# Designing an antibody against a thioredoxin family protein

The target is a thioredoxin family protein from Bacillota bacterium.

Target sequence: MPHEEARQSDVLTLTTENFDELAVRSPIPVLVEFGAPWCADCRRLDAAVGALAVRYRGTVRFGRVDVEREPKLAVLCGAGGLPSVLLMQKGRMYAHVGGALPLPHYERLLDRLLSGKPAGGRE

Starting antibody Fv, numbered sequentially along its heavy (H:) and light (L:) chains: VH: EVKLVESGGGLVQPGGSLRLSCATSGFTISYHFMAWVRQPPGKALEWLAFIEPGTKSSTTDYSASVKGRFTISRDNSQSILYLQMNTLRAEDSATYYCARDFPFNPFYPYWGQGTLVTVSA VL: QVLMTQTPLSLPVSLGDQASISCRSSQSLLDFLDINQLEWYLQKPGQSPKLLIYKVSNRFSGVPDRFSGSGSGTDFTLKISRVEAEDLGVYYCFQSLESPYTFGGGTKLEIK

A model of the two together, with the target as the first chain:
């Protein structure tokens, strides 16, 4: 595959005003990163999320919440420590992962989420 | 503070209809899974229905015991959850609770006090 | 529909006893990410249900540490290390894996 760089539109800025449309009602699974500008581990996670956004373009939506600018949204989502990652599908949270983990951990989580697609009756 | 208050219960004849309301406050109702759960006198809890988070048309689902007869809905601007109950039967007699999710999880830390529905000839 | 079976139906205890309540599901409650979607509720007489434990073993806010949950797949247990008077009531397990969601039939914890 050709090398592709993350675009600014590949990782969305999530706010209280757009969270329903972009995350809760997303037609595809969503990974939400919670962080803050002063958080060094969050900067490492930012890089990992950028790489994930390229790899899963079109199959997973990526968003970032600045917990200092959006404290109510952070509380709503249960983001107690930084950094943290929320995986959700159809408005339901399937995983809440604390800390900045290596890129392959997120790849495994996303691959499992995508492989466990809603059944529509299939076996 | 999260608060849920059910109302609209009462005595109704078999085959009749009743609409329950759940007035909510302390949260934005459209960010939550909301549910109705009932309990016949002296019996176990029975989950009835949910409505998914969202500001537009939201997905709903129902237990087999009420599907086709009951409809869950909400008014986001007034922060009210509804349960429309049609074709009521004696076995629908119960205390009816509304409940709110643990955010983005379809299980319920917050419940109303319940409203009693009695279906009797 | 996932069937939830609780045992025992009634559990008479003395205050200070350890109590153990079982819940068995008709299918695995593991989700796509290997997280079990099983909750425990307590309903005290005349009250609405209260959430005790979510996702098998996580205590909800304000729940004392004498409550613990364990299990995986289809077999789950709620334990109370030292029963207090405020713990009396009916305990329900609940599966939140897939709708229609279902409660167990309940276990009444009562003084013998």
């Amino acid at each position: 595959m050709p090398h592709e760089e993350a675009r600014q539109s590949d990782v969305l800025t999530l706010t209280t005003e757009n969270f329903d449309e972009l995350a809760v009602r997303s037609p595809i699974p969503v990974l939400v990163e919670f962080g803050a500008p002063w958080c060094a581990d969050c900067r490492r996670l930012d890089a990992a999320v950028g790489a994930l956004a390229v790899r899963y373009r079109g199959t997973v939506r990526f968003g970032r919440v600045d917990v200092e600018r959006e404290p109510k949204l952070a509380v709503l989502c249960g983001a107690g420590g930084l950094p943290s990652v929320l995986l959700m599908q159809k408005g339901r949270m399937y995983a809440h992962v604390g800390g900045a983990l290596p890129l392959p951990h997120y790849e495994r989580l996303l691959d499992r989420l995508l492989s466990g697609k809603p059944a529509g009756g299939r076996e | 503070e999260v608060k849920l208050v059910e109302s609209g219960g009462g005595l109704v004849q078999p085959g009749g209809s009743l609409r329950l309301s759940c007035a909510t406050s302390g949260f934005t109702i459209s960010y939550h899974f909301m549910a109705w759960v009932r309990q016949p006198p002296g019996k176990a809890l029975e989950w009835l229905a949910f409505i998914e988070p969202g500001t537009k048309s939201s997905t709903t689902d129902y237990s087999a015991s009420v599907k086709g007869r009951f409809t869950i809905s909400r008014d986001n601007s007034q922060s009210i959850l509804y349960l429309q109950m049609n074709t009521l039967r004696a076995e629908d007699s119960a205390t009816y609770y509304c409940a709110r999710d643990f955010p983005f999880n379809p299980f319920y830390p917050y419940w109303g006090q319940g409203t009693l529905v009695t279906v009797s000839a | 529909q996932v069937l939830m079976t609780q045992t025992p139906l009634s559990l008479p205890v003395s205050l200070g006893d350890q109590a153990s309540i079982s819940c068995r599901s008709s299918q695995s409650l593991l989700d796509f990410l290997d997280i079990n979607q099983l909750e425990w509720y307590l309903q005290k007489p005349g009250q609405s249900p209260k959430l005790l434990i979510y996702k098998v073993s996580n205590r909800f806010s304000g729940v004392p540490d004498r409550f613990s949950g364990s299990g995986s797949g289809t077999d789950f247990t709620l334990k109370i290390s030292r029963v207090e008077a405020e713990d009396l009531g009916v305990y329900y397990c609940f599966q939140s894996l897939e709708s229609p969601y279902t409660f167990g039939g309940g276990t009444k914890l009562e003084i013998k």

All structures and binding outcomes here are computed predictions, with no affinity measurements behind them.

## CDR-H2, CDR-H3 and CDR-L1

Step 1. What does H:P53D, in CDR-H2, do to the starting design?

Prediction: A large loss. H:Pro53 rests against the target's Val24, whereas the aspartate variant has no reliable pose. A charge probably suits this nonpolar spot poorly, and removing proline may also loosen the loop. The starting design remains the running best.

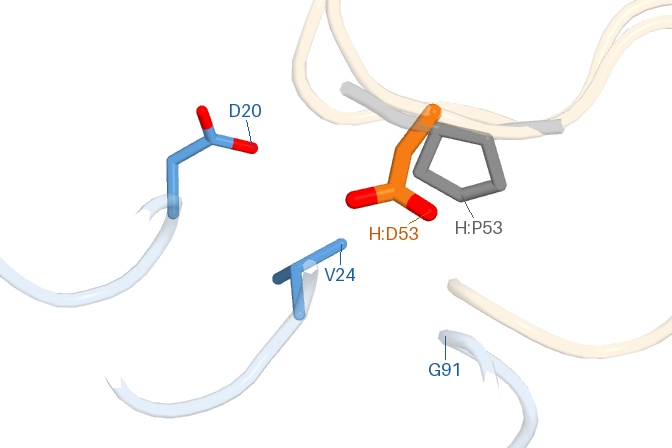
H:P53D laid onto the earlier pose near Asp20, Val24 and Gly91, with the old side chain gray, the new one orange and target residues blue. The close-ups each come from a single predicted structure, whose polar contacts are dashed; the text follows the consensus of the predictions, so the two can differ.

Step 2. How does the design respond to H:P106I, in CDR-H3?

Prediction: The modelled interface deteriorates sharply. H:Pro106 lies against the target's Arg92, and with isoleucine the antibody cannot be placed with confidence. Both residues are nonpolar, so proline's compact ring or its restraint on the backbone may be what matters. The proline stays.

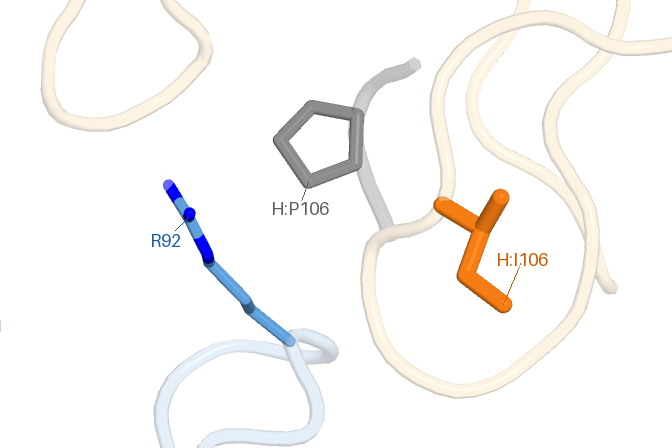
H:P106I laid onto the earlier pose, beside the target's Arg92.

Step 3. What follows from L:D31I, in CDR-L1?

Prediction: The change is predicted to weaken binding greatly and is dropped. L:Asp31 only grazes the target's Tyr94, yet the isoleucine variant finds no dependable pose. So faint a contact does not explain a loss of this size.

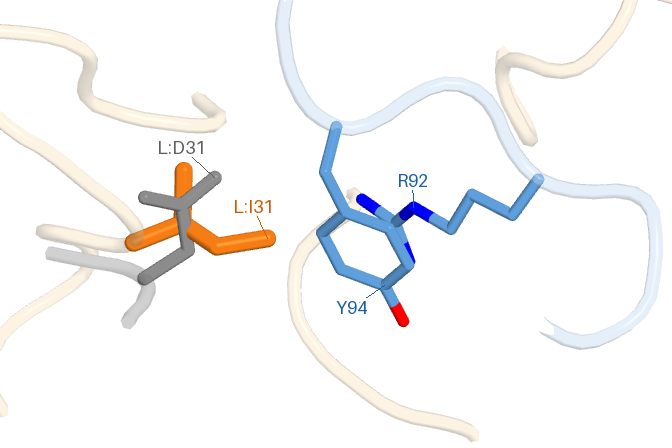
L:D31I laid onto the earlier pose, with the target's Arg92 and Tyr94.

Step 4. What is the effect of H:F104D, in CDR-H3?

Prediction: A large loss. H:Phe104 nestles among the target's Phe19, Val24, Leu76, Met88, Arg92 and Met93, and forms a backbone-to-backbone hydrogen bond with Met93. With aspartate, no trustworthy pose emerges. Burying a small charged group in this mostly hydrophobic pocket would probably cost hydration while leaving space unfilled. Phenylalanine is kept.

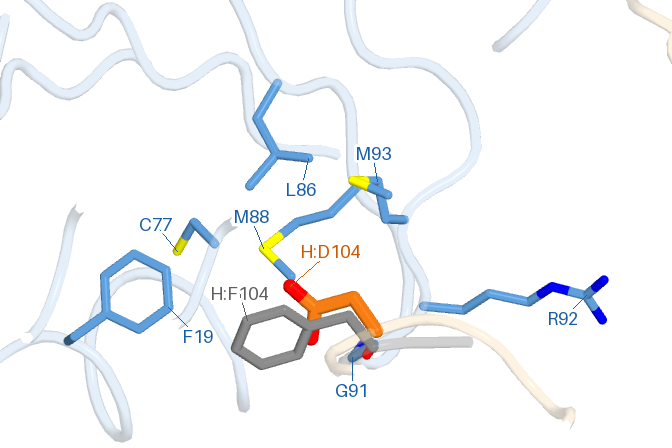
H:F104D laid onto the earlier pose, among the target's Phe19, Cys77, Leu86, Met88, Gly91, Arg92 and Met93.

## The light-chain loops

Step 5. How does L:L97F, in CDR-L3, compare with the running best?

Prediction: The modelled interface is about as good as before. The backbone of L:Leu97 hydrogen-bonds to the target's Arg92, which phenylalanine merely brushes. Elsewhere, H:Tyr31 gains contact with the target's Asp20 and Val24, and L:Phe32 with Pro118. These shifts may offset one another, and the change is not adopted.

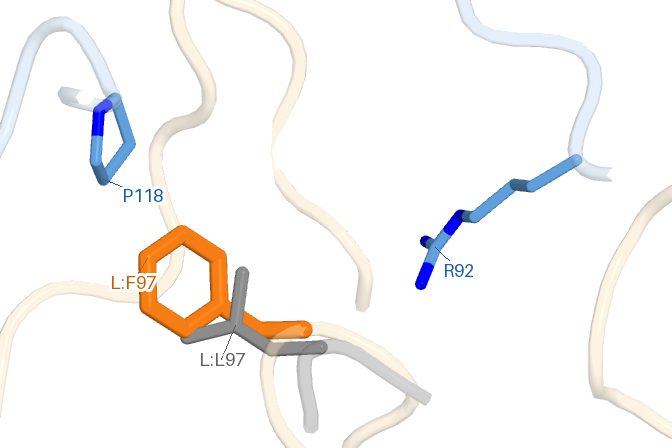
L:L97F with the target's Arg92 and Pro118.

Step 6. What happens with L:D31L, in CDR-L1?

Prediction: Binding is expected to weaken greatly. Aspartate's faint contact with the target's Tyr94 again gives way to an uncertain pose. Since two differently branched hydrophobic residues fare alike, the aspartate may support the loop's shape or supply a useful charge. It stays in place.

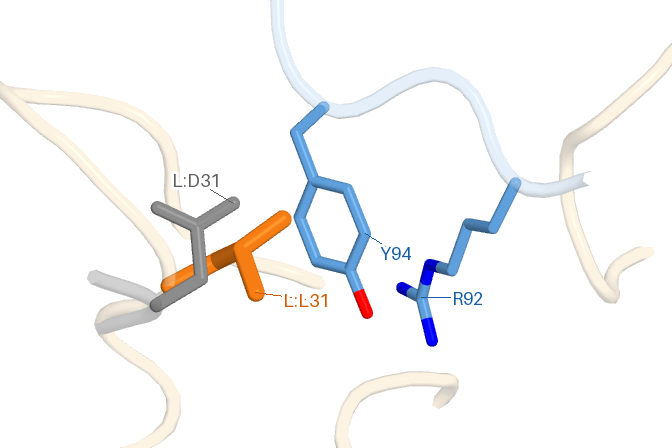
L:D31L laid onto the earlier pose, near the target's Arg92 and Tyr94.

## CDR-H2 and the first loop of each chain

Step 7. What does H:T55S do in CDR-H2?

Prediction: A gain, making this the running best. H:Thr55 presses against the target's Asp20 and hydrogen-bonds to it through both backbone and side chain. Serine gives up the packing but keeps both bonds. H:Tyr31 gains contact with Asp20 and Val24, while H:Ser57 loses its backbone hydrogen bond to Arg25. The hydroxyl appears to be the useful part, and shedding the methyl group may let it fit more easily.

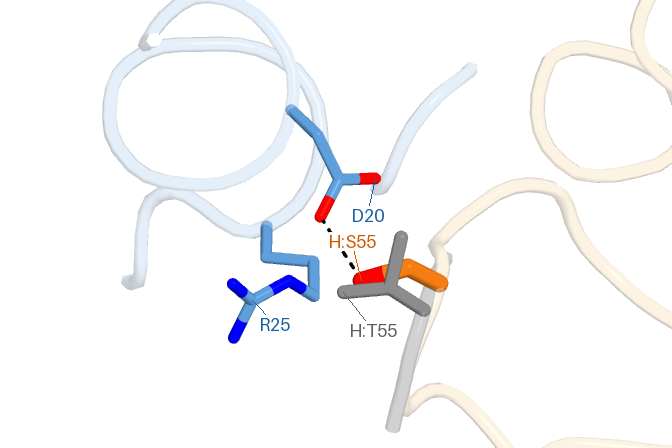
H:T55S beside the target's Asp20 and Arg25.

Step 8. With H:Ser55 in place, how does H:Y31M, in CDR-H1, fare?

Prediction: The modelled interface improves, and the change is carried forward. H:Tyr31 touches the target's Asp20, Val24 and Leu76, while methionine keeps the first two and reaches Phe19 instead of Leu76. Its flexible, nonpolar side chain may follow this helical surface better than a rigid ring. The gain comes even though L:Phe32 loses contact with the target's Gly116, and L:Leu33 with Arg112.

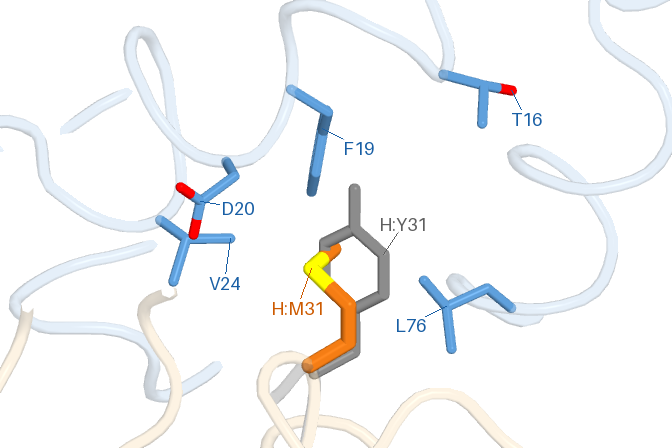
H:Y31M with the target's Thr16, Phe19, Asp20, Val24 and Leu76.

Step 9. What comes of L:I35V, in CDR-L1?

Prediction: Little changes overall. L:Ile35 just skims the target's Tyr94, and the shorter valine makes no lasting contact. L:Phe32 and L:Leu33 recover their contacts with Gly116 and Arg112, without a net benefit. Isoleucine's extra carbon seems to contribute little, and the running best stands.

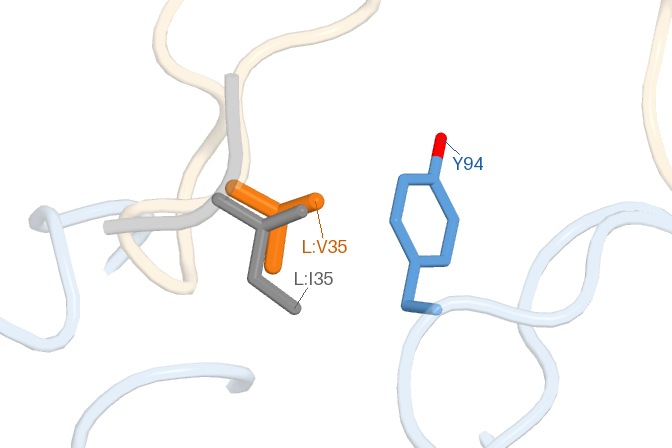
L:I35V near the target's Tyr94.

Step 10. How does H:P53L affect CDR-H2?

Prediction: A large loss, so the change is set aside. In the running best, H:Pro53 sits against the target's Gly91. Leucine touches both Gly91 and Val24, but H:Met31 loses its own contact with Val24, perhaps crowded out. With both a charged and a hydrophobic replacement faring badly, proline's compact, rigid shape is the likely requirement.

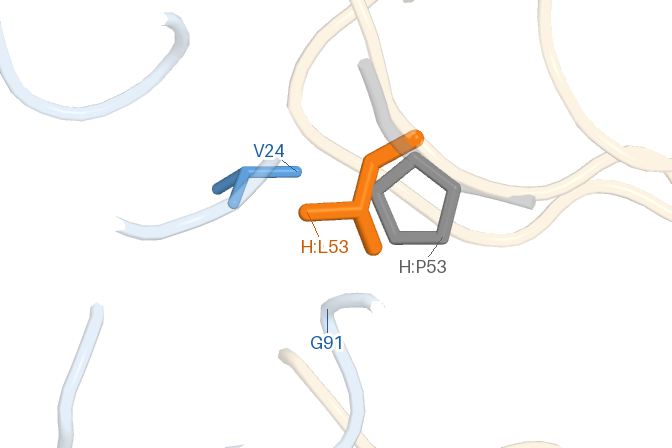
H:P53L with the target's Val24 and Gly91.

Step 11. What is the result of H:S55L, in the same loop?

Prediction: The modelled interface deteriorates badly. Leucine leans on the target's Asp20 but makes neither of serine's hydrogen bonds. H:Pro53 shifts from Gly91 to Val24, H:Met31 loses Val24, and H:Lys56 loses Arg25. The order of serine, then threonine, then leucine suggests that Asp20 prefers a small hydrogen-bond donor to nonpolar bulk. Serine is retained.

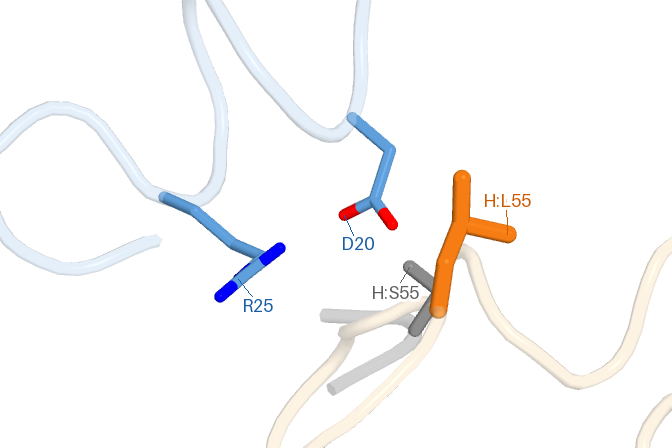
H:S55L next to the target's Asp20 and Arg25.

## The third loop of each chain

Step 12. What does L:S96V do in CDR-L3?

Prediction: It is predicted to weaken binding substantially and is not kept. Valine preserves the backbone hydrogen bond from L:Ser96 to the target's Arg92, and L:Phe32 gains contact with Gly116, but neighbouring L:Leu97 loses its bond to Arg92. That bond also vanished in step 5 at no overall cost, so it is an incomplete explanation. The branched side chain may strain the loop where a small polar one fits.

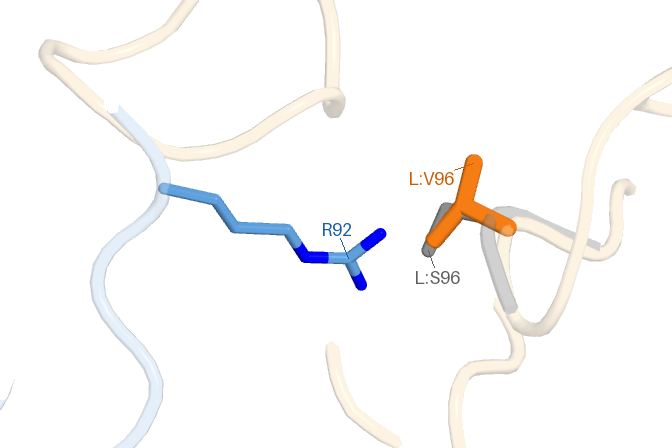
L:S96V beside the target's Arg92.

Step 13. How does H:P103H, in CDR-H3, compare?

Prediction: The change is predicted to strengthen binding, and it joins the running best. H:Pro103 simply rests on the target's Leu76. Histidine hydrogen-bonds to the backbone of Val75, Leu76 and Gly78 and lies against Cys77 and Gly78. Here a target helix runs into a loop, and such places often expose backbone groups that a polar ring can satisfy, which plausibly explains the gain. H:Pro53 also picks up contact with Val24, and H:Phe104 with Arg92.

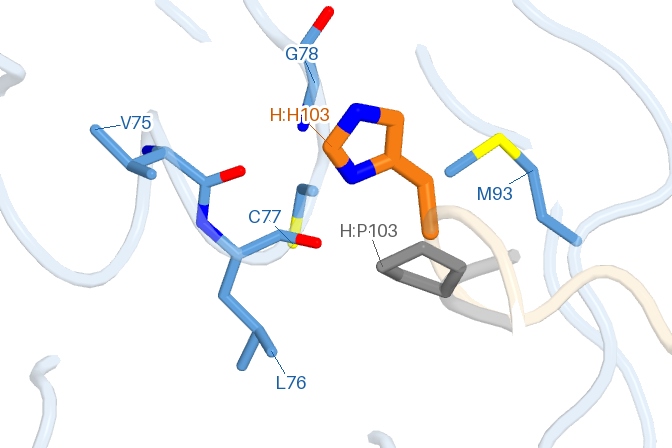
H:P103H with the target's Val75, Leu76, Cys77, Gly78 and Met93.

Step 14. What happens next door with H:F104I?

Prediction: The result is a large loss. Isoleucine keeps the backbone hydrogen bond to the target's Met93 and touches Leu76 and Met93, but gives up phenylalanine's contacts with Phe19, Val24, Met88, Gly91 and Arg92. H:His103 loses its bonds to Leu76 and Gly78, and H:Pro53 parts from Gly91. New contacts of L:Leu33 with Ala95 and L:Asp34 with Ala119 do not compensate. Taken with step 4, this suggests that the pocket needs a broad ring as well as hydrophobicity. Phenylalanine stays.

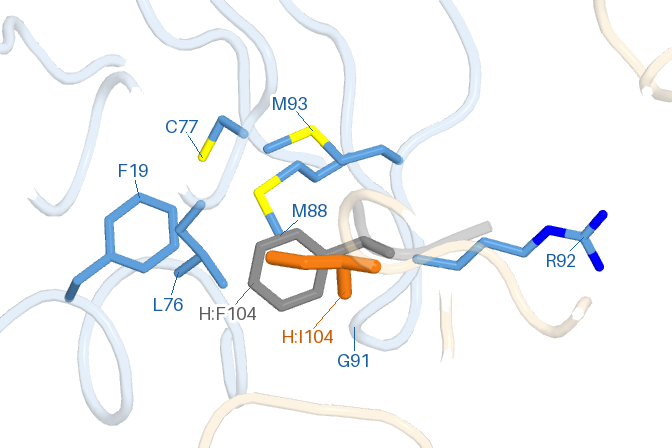
H:F104I among the target's Phe19, Leu76, Cys77, Met88, Gly91, Arg92 and Met93.

## CDR-L1

Step 15. What is the effect of L:F32Y?

Prediction: The modelled interface holds level. L:Phe32 contacts the target's Tyr94, Leu113 and Gly116. Tyrosine keeps these, extends to Lys117 and Pro118, and adds a hydrogen bond to Gln89 and a backbone one to Arg112. The extra contacts bring no clear gain, perhaps because the new bonds only replace bonds to water. The change is not carried forward.

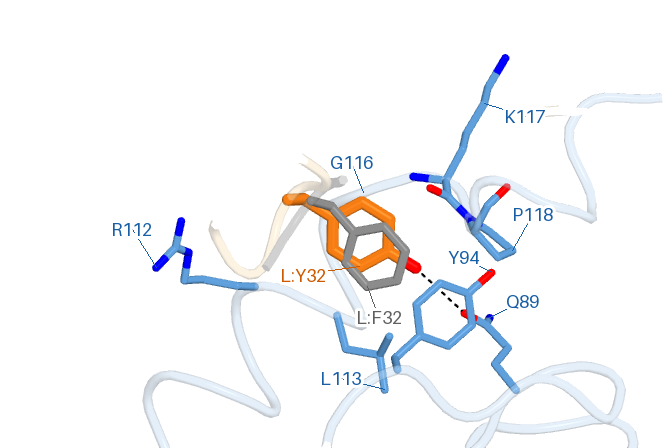
L:F32Y with the target's Gln89, Tyr94, Arg112, Leu113, Gly116, Lys117 and Pro118.

Step 16. What follows from L:L30F?

Prediction: Expected binding is essentially unchanged. L:Leu30 has no stable contact with the target, while phenylalanine reaches Gly120. A glycine in a loop near the chain's end probably offers a ring little to hold. Leucine remains.

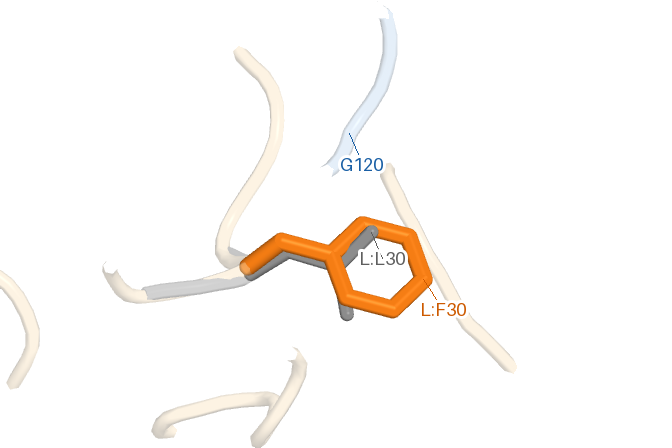
L:L30F near the target's Gly120.

## The interface as a whole

The best design overall comes from step 13 and carries H:T55S, H:Y31M and H:P103H. It shows a large predicted gain over the start, and its interface is modelled with confidence.

Final sequence: VH: EVKLVESGGGLVQPGGSLRLSCATSGFTISMHFMAWVRQPPGKALEWLAFIEPGSKSSTTDYSASVKGRFTISRDNSQSILYLQMNTLRAEDSATYYCARDFHFNPFYPYWGQGTLVTVSA VL: QVLMTQTPLSLPVSLGDQASISCRSSQSLLDFLDINQLEWYLQKPGQSPKLLIYKVSNRFSGVPDRFSGSGSGTDFTLKISRVEAEDLGVYYCFQSLESPYTFGGGTKLEIK

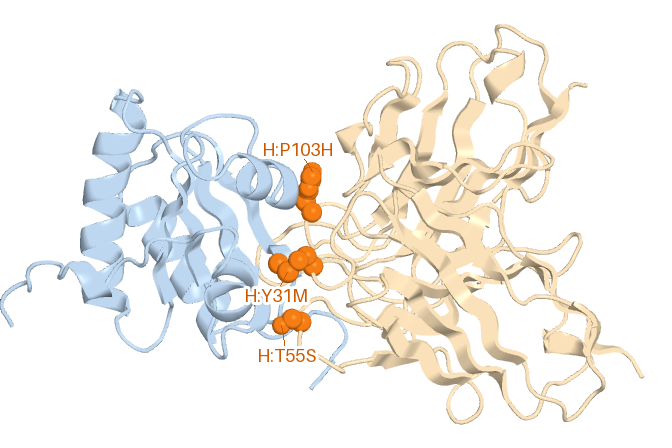
The whole final complex, with the target pale blue, the antibody pale orange and side chains that differ from the start as orange spheres.

The predictions favor a hydrophobic centre with well-fitted polar contacts around it. H:Phe104 supplies an aromatic ring for the pocket lined by the target's Phe19, Val24, Leu76, Met88 and Met93. Flexible H:Met31 covers the adjoining surface, and in the final model it touches Leu76 as well as Phe19, Asp20 and Val24. The target's Asp20 is best served by the small hydroxyl side chain of H:Ser55, and the backbone from Val75 to Gly78 by the polar ring of H:His103.

The target's Arg92 is another hub, flanked by H:Phe33 and H:Pro106 and hydrogen-bonded by L:Gln37 and the backbones of L:Ser96 and L:Leu97. L:Asp34 forms a salt bridge with the target's Arg112, and L:Leu33 lies against Tyr94. H:Phe33, L:Leu33, L:Asp34 and L:Gln37 were never varied, so their importance is inferred from contacts alone. Either phenylalanine or tyrosine suits L:32, and the similar side chains tried at L:30, L:35 and L:97 make little predicted difference.

The predictions argue against replacing H:Pro53 or H:Pro106, putting a charged or smaller aliphatic side chain at H:104, and introducing branched hydrophobic residues at H:55, L:31 or L:96. They favor side chains matched to the local shape and polarity of the target over those that merely touch more of it.